The target is a DUF4440 domain-containing protein from Streptosporangiales: MVRHHRVIERWLSGAADPGEFAVFADAHDPGFELCAPDGRVLGAQDVLAEVRAAHGRAPGLTIDVRDVRVVAEAAGLQVVTYEEWHDGTSGRRATAVLSRGRWLHLQETRLPGGP

The starting binder is an antibody Fv: VH: QVQLVQSGAEVKKPGSSVKVSCKASGGSISDTAVSWVRQAPGQGLEWMGWIDPFDGRTNYAQKFQGRVIITADESSNTAYMELNSLKSEDTAVYYCAKEQSPLKFSQFYPNNFAFSIWGQGTMVTVSS VL: DIVLTQTPLSLPVSLGDQASISCRSSQSLLKKKGNNRFHWYLQKPGQSPKLLIYKVKYRFSGVPDRFSGSGSGTDFTLKISRVEAEDLGVYFCSQVSESYTITFGAGTKLELK

Co-folded model of the target and the binder:
Amino acid sequence: MVRHHRVIERWLSGAADPGEFAVFADAHDPGFELCAPDGRVLGAQDVLAEVRAAHGRAPGLTIDVRDVRVVAEAAGLQVVTYEEWHDGTSGRRATAVLSRGRWLHLQETRLPGGP
Amino acid sequence: QVQLVQSGAEVKKPGSSVKVSCKASGGSISDTAVSWVRQAPGQGLEWMGWIDPFDGRTNYAQKFQGRVIITADESSNTAYMELNSLKSEDTAVYYCAKEQSPLKFSQFYPNNFAFSIWGQGTMVTVSS
Amino acid sequence: DIVLTQTPLSLPVSLGDQASISCRSSQSLLKKKGNNRFHWYLQKPGQSPKLLIYKVKYRFSGVPDRFSGSGSGTDFTLKISRVEAEDLGVYFCSQVSESYTITFGAGTKLELK
């Protein structure tokens, strides 16, 4: 959880070498879906393509993961909830499903705060 | 890349109103707040306000409170700025501006109001 | 409102000179971690402003490394290590308050001697 967000932080901020993208990509199940706060559903290919293109586009970005809880766990599946905060001011509450340590599903809700 | 295209130049009489549009392409108008910034001829930049199109919240500079109305229409991917009770000193180029989200689809993260995307500007001339 | 005072208002240079532009805030911009929303823009004649530096010191994509930003609290500086013709124009600083209101400096015109 925390390591995965450190990988994306390094990637978006430009601290990661281009070869490190594979670490991010390999963390996802091929069936991965993201349900964004605006209701869009994005598949693994779309998410990975967008993240790949965003290499170094957010210099100085910090990502802080808060209140990580495993809310259910069985037979290689974990359901995890957490908050994700960017630069300390922009936050989302997330529910993630991990299958054998790989991201299978992510649902996000925008937290109250600045725009 | 997200691009912002604004409506054309306008000539207005004092006391009237103007409504300038700002259409986004290559991404959603709702990904980040839309700000309006004006520049009188030969002068500096003056922030007027912003809208968060995701939930419709607005914030206006005190100078324009009561005269400016900023709206957004997600279905047309367009933001609008209306300025009422125009005076000659409102003659300016009006810009819409946004911060580019590092991720277009899945995650909008920071809002630093670092305006990396600007419309081309709309000249509004107020003359009596 | 937070007032940003830029100095100088006009900065005549020769190509190849080092240039330094100051922006002073009427209130300290020291904030909670990750809340240094202070930015620099360049506007060339007849064009929209373009983002150069954001969050005090980070160059926006495509901005040459001859541009650098620094500062904290009330005092902020933009430096150009070797001025090129494409750098001429008006430079603006900006800040974003904790209530998400925005102000700009009056501008510094970088122009040939």

The site combines hydrophobic target residues, including Leu12, Leu42 and Val51, with charged ones such as Glu50, Asp87, Arg92 and Arg110. The heavy-chain CDR-H3 loop covers much of it, and several binder loops meet at target Pro115. Numbering is sequential along each chain. Every structure and binding outcome here comes from a computed prediction of the interface, not a measurement. The parent is the best design so far.

What happens on changing heavy-chain phenylalanine 108 to glutamate, when the ring only grazes target Ser90 and Arg92? Predicted binding is weaker, and the parent stays. The variant cannot be placed reliably on the target, so a poorly tolerated negative charge is only a guess.

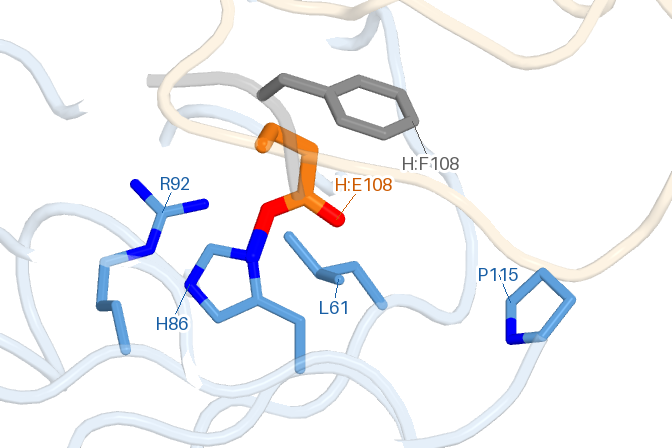
Heavy-chain phenylalanine 108 (gray) to glutamate (orange), with target Leu61, His86, Arg92 and Pro115 (blue). Each close-up shows one of several predicted models, with close polar atoms joined by dashes; a bond that most other predictions lack is treated as absent in the text.

What about heavy-chain phenylalanine 108 to tyrosine, phenylalanine 54 to arginine and arginine 57 to serine? Heavy-chain Phe54 rests against target Pro37 and Arg110, while heavy-chain Arg57 lies near Arg110 and hydrogen-bonds to the target's Gly113 backbone. Predicted binding is about the same, and nothing is kept. The tyrosine reaches target Pro37, Arg110 and Ser90, the serine loses contact, and the new arginine faces Arg110's like charge. Gains and losses may cancel.

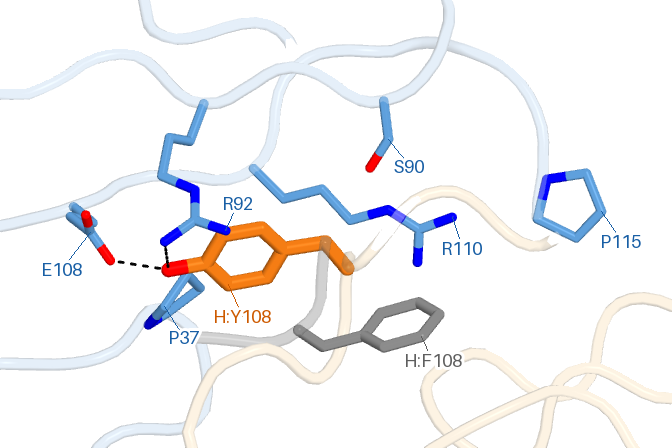
Heavy-chain phenylalanine 108 to tyrosine, with target Pro37, Ser90, Arg92 and Arg110.

Heavy-chain Ser106 hydrogen-bonds through its backbone to target Arg92. How does serine 106 to tryptophan fare? It is predicted to stabilize the complex and is carried forward. The indole lies against target Leu12, Leu61, Ile63 and His86, probably filling a largely hydrophobic hollow beyond serine's reach.

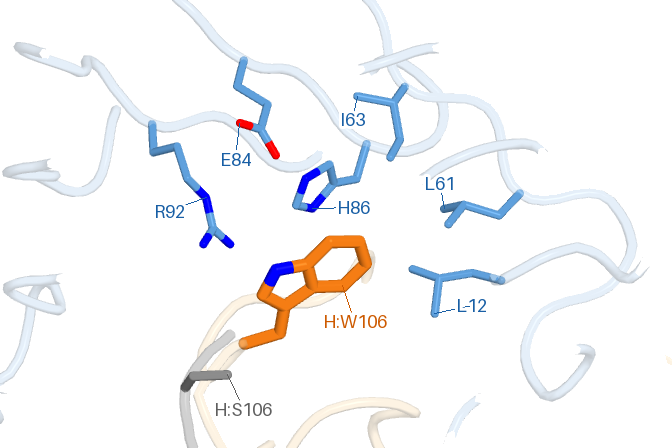
Heavy-chain serine 106 to tryptophan, with the old binder laid onto the new pose, beside target Leu12, Leu61, Ile63 and His86.

What follows from heavy-chain leucine 103 to isoleucine and tyrosine 109 to lysine, plus light-chain tyrosine 58 to methionine? The leucine contacts target Leu12, Glu50, Val51 and Ala54, the heavy-chain tyrosine skims the surface around target Leu61 and Ser90, and the light-chain tyrosine covers target Pro59 and Gly60. The calculation strongly disfavors this variant, which is dropped. Methionine preserves the old contacts and the lysine backbone bonds to Ser90, but isoleucine loses Glu50 and Val51, and heavy-chain Lys104 also leaves Glu50. A loosened hold on that target helix may contribute.

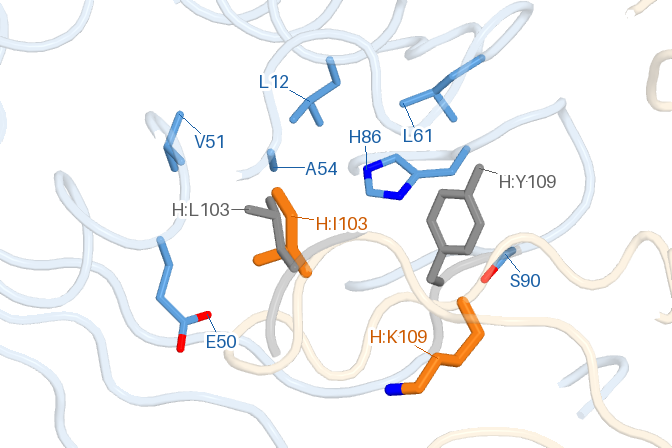
Heavy-chain leucine 103 to isoleucine and tyrosine 109 to lysine, with target Leu12, Glu50, Val51 and Ser90.

And heavy-chain leucine 103 to proline and phenylalanine 113 to tyrosine, with light-chain arginine 37 to asparagine? The phenylalanine sits against target Pro115, and the arginine brushes target Thr89. Together they are predicted to weaken binding, so the parent stands. Proline trades all the leucine's contacts for target Arg57, tyrosine hardly reaches Pro115, and asparagine makes no lasting contact. Lost packing is a plausible cause.

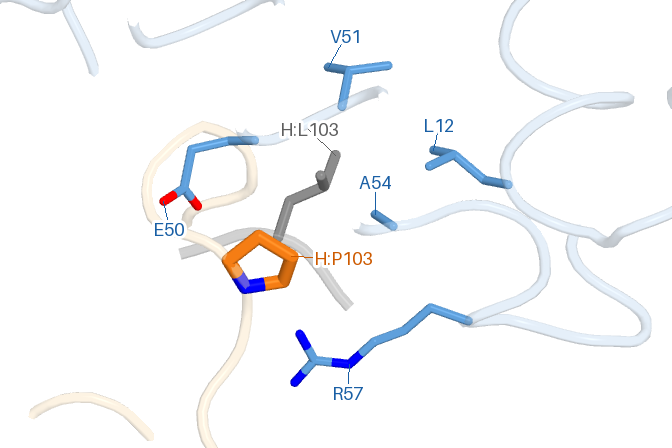
Heavy-chain leucine 103 to proline, with target Leu12, Glu50, Val51, Ala54 and Arg57.

Does light-chain arginine 37 to tyrosine, beside target Thr89, matter on its own? Predicted binding is essentially unchanged, and arginine stays. The ring also just brushes Thr89, suggesting that neither side chain contributes much here.

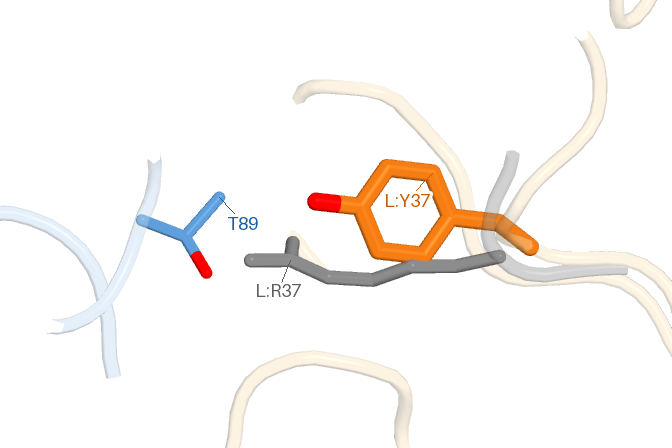
Light-chain arginine 37 to tyrosine, with target Thr89.

What of heavy-chain proline 102 to valine and phenylalanine 108 to serine, with light-chain serine 99 to aspartate? The proline contacts target Arg57 and Ala58, the phenylalanine now lies against target Pro37 and Arg110 with a backbone bond to Ser90, and the light-chain serine has no regular target partner. Predicted binding is stronger, making this the parent. Heavy-chain Ser108 adds hydrogen bonds to target Ser90 and Arg92, valine retains Ala58, and aspartate stays out of contact. A small hydroxyl side chain may suit this polar patch, though no mutation is isolated.

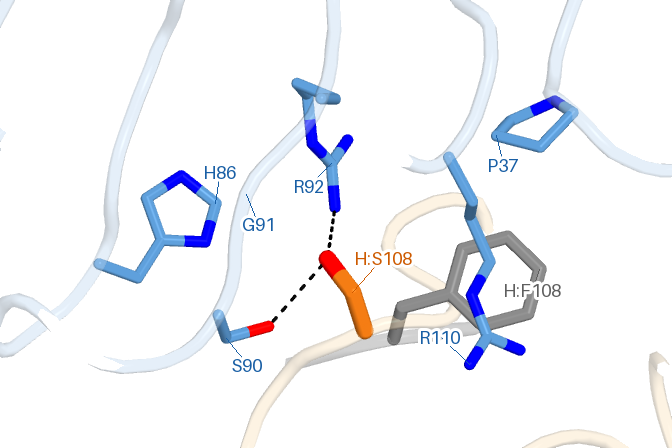
Heavy-chain phenylalanine 108 to serine, with target Pro37, Ser90, Arg92 and Arg110.

Light-chain Tyr100 covers target Gly114 and Pro115 and bonds to the Thr89 backbone. What does tyrosine 100 to glycine do? The calculation sees little difference, and tyrosine remains. Glycine scarcely meets Pro115, but contacts elsewhere may compensate, including a salt bridge from heavy-chain Asp55 to target Arg110.

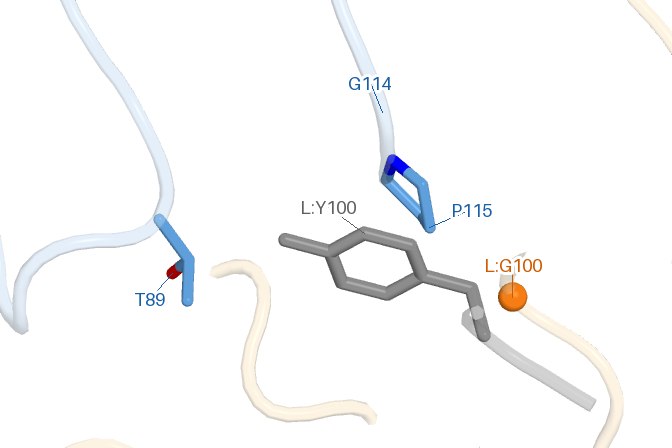
Light-chain tyrosine 100 to glycine, with target Thr89, Gly114 and Pro115.

How about heavy-chain alanine 33 to isoleucine, where the methyl group just reaches target Pro115? It is favored by the calculation and joins the parent. Isoleucine presses against Pro115, probably closing a gap beside the nonpolar ring, and heavy-chain Arg57 gains a bond to that proline's backbone.

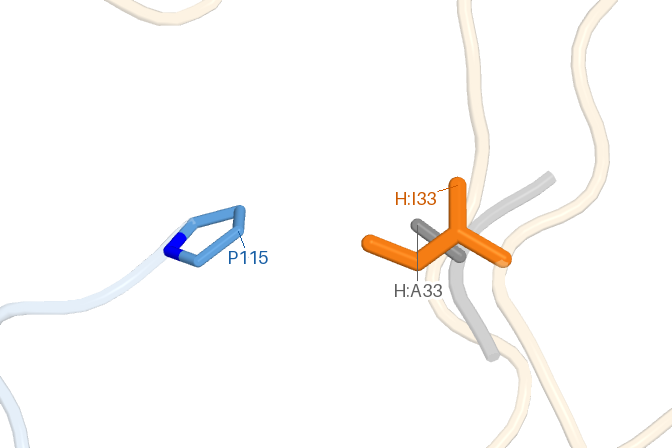
Heavy-chain alanine 33 to isoleucine, with target Pro115.

How does light-chain tyrosine 100 to glycine fare in this parent, where the ring still covers target Gly114 and Pro115? Now it is predicted to destabilize the complex and is left out. Glycine again only grazes Pro115, and heavy-chain Ile33 and Arg57 lose their contacts with it. The cost of removing the ring seems to depend on its neighbors.

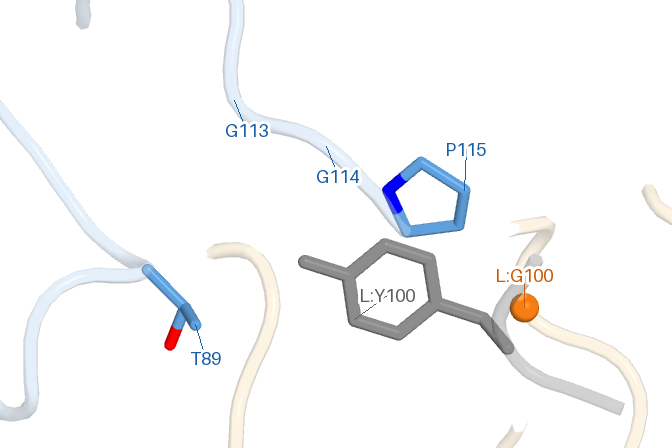
Light-chain tyrosine 100 to glycine, with target Thr89, Gly113, Gly114 and Pro115.

Light-chain Phe38 has no persistent contact with the target, so what comes of phenylalanine 38 to leucine? Predicted binding is weaker, and phenylalanine is retained. Leucine is also out of contact, yet heavy-chain Ser108 loses hydrogen bonds to target Ser90 and Arg92. The effect looks indirect, perhaps through support of the binding loops.

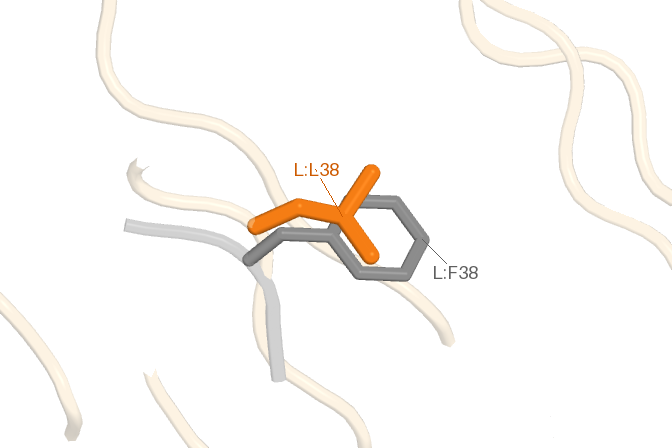
Light-chain phenylalanine 38 to leucine, with no target residue close enough to draw.

What if heavy-chain phenylalanine 54 to arginine, phenylalanine 105 to tyrosine and asparagine 112 to arginine accompany light-chain tyrosine 100 to histidine? In order, the old residues meet target Pro37, Asp38 and Arg110; Leu34, Leu42, Val47 and Glu50; Asp87, lightly; and Gly114 and Pro115. Predicted binding is much weaker, and the set is discarded. Heavy-chain Arg112 forms a salt bridge with Asp87 and histidine preserves the old packing, but heavy-chain Tyr105 loses Leu34 and Val47, and heavy-chain Arg54 faces Arg110. Lost hydrophobic contact and repulsion may outweigh the gains.

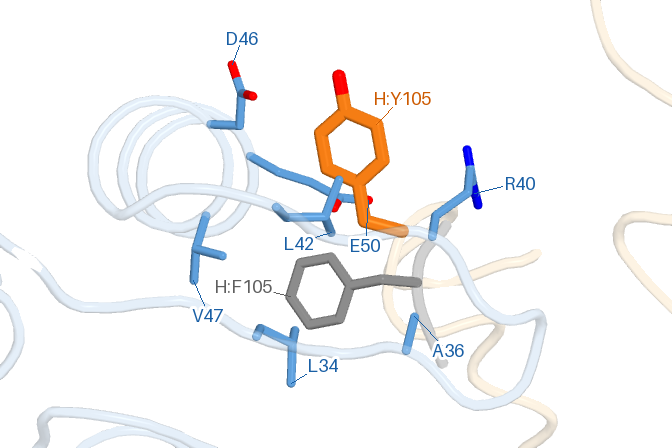
Heavy-chain phenylalanine 105 to tyrosine, with target Leu34, Leu42, Val47 and Glu50.

What if light-chain tyrosine 100 to glycine comes with heavy-chain arginine 57 to glutamate, glutamine 100 to arginine and tyrosine 109 to glycine? The old arginine sits near target Arg110 and bonds to Pro115, the glutamine grazes target Arg57, and heavy-chain Tyr109 contacts target Leu61, His86, Asp87 and Ser90. The combination is predicted to strengthen binding and becomes the parent. Heavy-chain Arg100 bonds to the backbone of target Arg57 despite their like charges, heavy-chain Gly109 bonds to Ser90, and heavy-chain Pro110 settles against Asp87. The glutamate and light-chain glycine make little or no contact. A reseated loop and less repulsion near Arg110 could both help, but the credit cannot be divided.

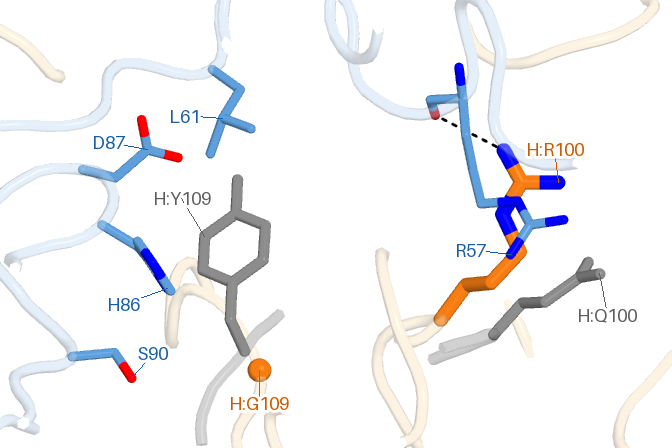
Heavy-chain tyrosine 109 to glycine and glutamine 100 to arginine, with target Arg57, Leu61, His86, Asp87 and Ser90.

Where do heavy-chain aspartate 52 to glutamine, arginine 100 to glutamine, glutamine 107 to leucine and proline 110 to threonine lead? The aspartate forms a salt bridge with target Arg110, the arginine holds target Arg57, the glutamine hydrogen-bonds to target Asp38, and the proline meets target Asp87 and Thr89. They are predicted to destabilize the complex greatly, and none is kept. Leucine and threonine preserve the packing, but the salt bridge and the side-chain bonds to target Arg57 and Asp38 disappear. Those polar links probably matter collectively.

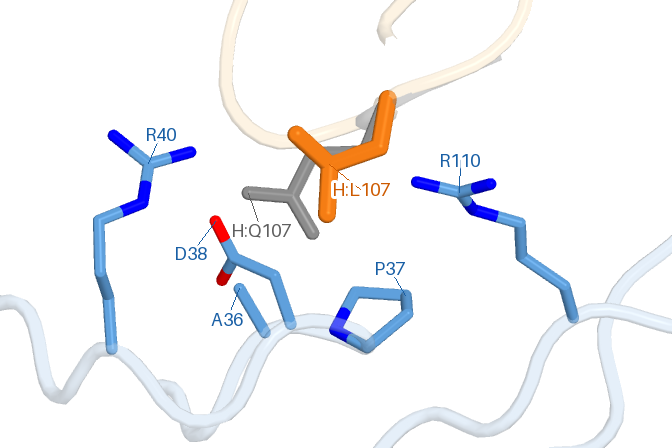
Heavy-chain glutamine 107 to leucine, with target Pro37, Asp38 and Arg110.

What does heavy-chain leucine 103 to tyrosine do, where leucine nestles against target Leu12, Glu50 and Val51? It is strongly disfavored by the calculation, and leucine stays. Tyrosine exchanges Val51 for target Ala54, while heavy-chain Val102 loses target Ala58 and heavy-chain Trp106 loses target Ile63. The larger ring probably displaces its neighbors.

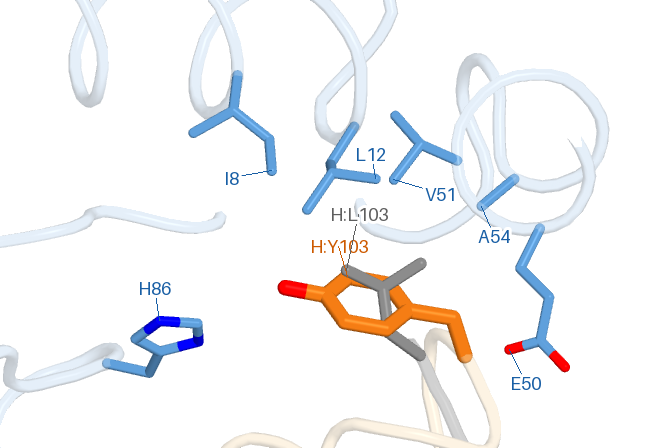
Heavy-chain leucine 103 to tyrosine, with target Leu12, Glu50, Val51 and Ala54.

The best design carries heavy-chain Ile33, Glu57, Arg100, Val102, Trp106, Ser108 and Gly109, with light-chain Asp99 and Gly100. Its interface is confidently modelled, and its predicted binding is far stronger than at the start. Its sequence is: VH: QVQLVQSGAEVKKPGSSVKVSCKASGGSISDTIVSWVRQAPGQGLEWMGWIDPFDGETNYAQKFQGRVIITADESSNTAYMELNSLKSEDTAVYYCAKERSVLKFWQSGPNNFAFSIWGQGTMVTVSS VL: DIVLTQTPLSLPVSLGDQASISCRSSQSLLKKKGNNRFHWYLQKPGQSPKLLIYKVKYRFSGVPDRFSGSGSGTDFTLKISRVEAEDLGVYFCSQVSEDGTITFGAGTKLELK

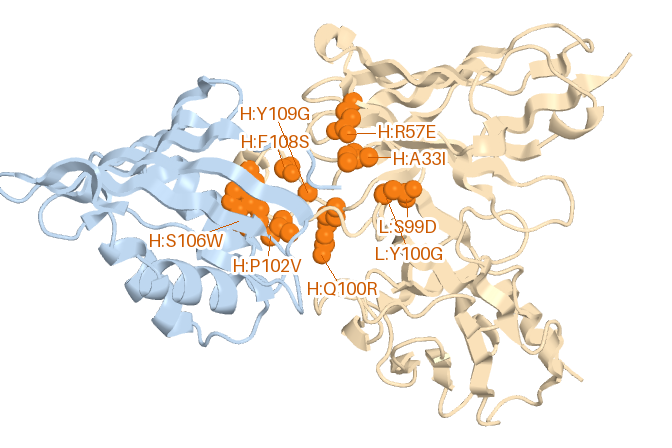
The final complex, with the target pale blue, the binder pale orange and the changed side chains as orange spheres.

What, then, does this target want? The predictions favor a hydrophobic core in heavy-chain CDR-H3: leucine at 103 against target Leu12 and Val51, phenylalanine at 105 against target Leu34 and Val47, and tryptophan at 106 against target Leu61 and Ile63. They also favor heavy-chain isoleucine 33 on target Pro115. Less certainly, since the evidence comes from combined mutations, they favor small residues at heavy-chain 108 and 109, and polar links from heavy-chain Asp52, Arg100 and Gln107 to target Arg110, Arg57 and Asp38, respectively. They disfavor reshaping heavy-chain Leu103, placing glutamate at heavy-chain 108 and trimming light-chain Phe38 to leucine, and give no support to adding positive charge beside target Arg110.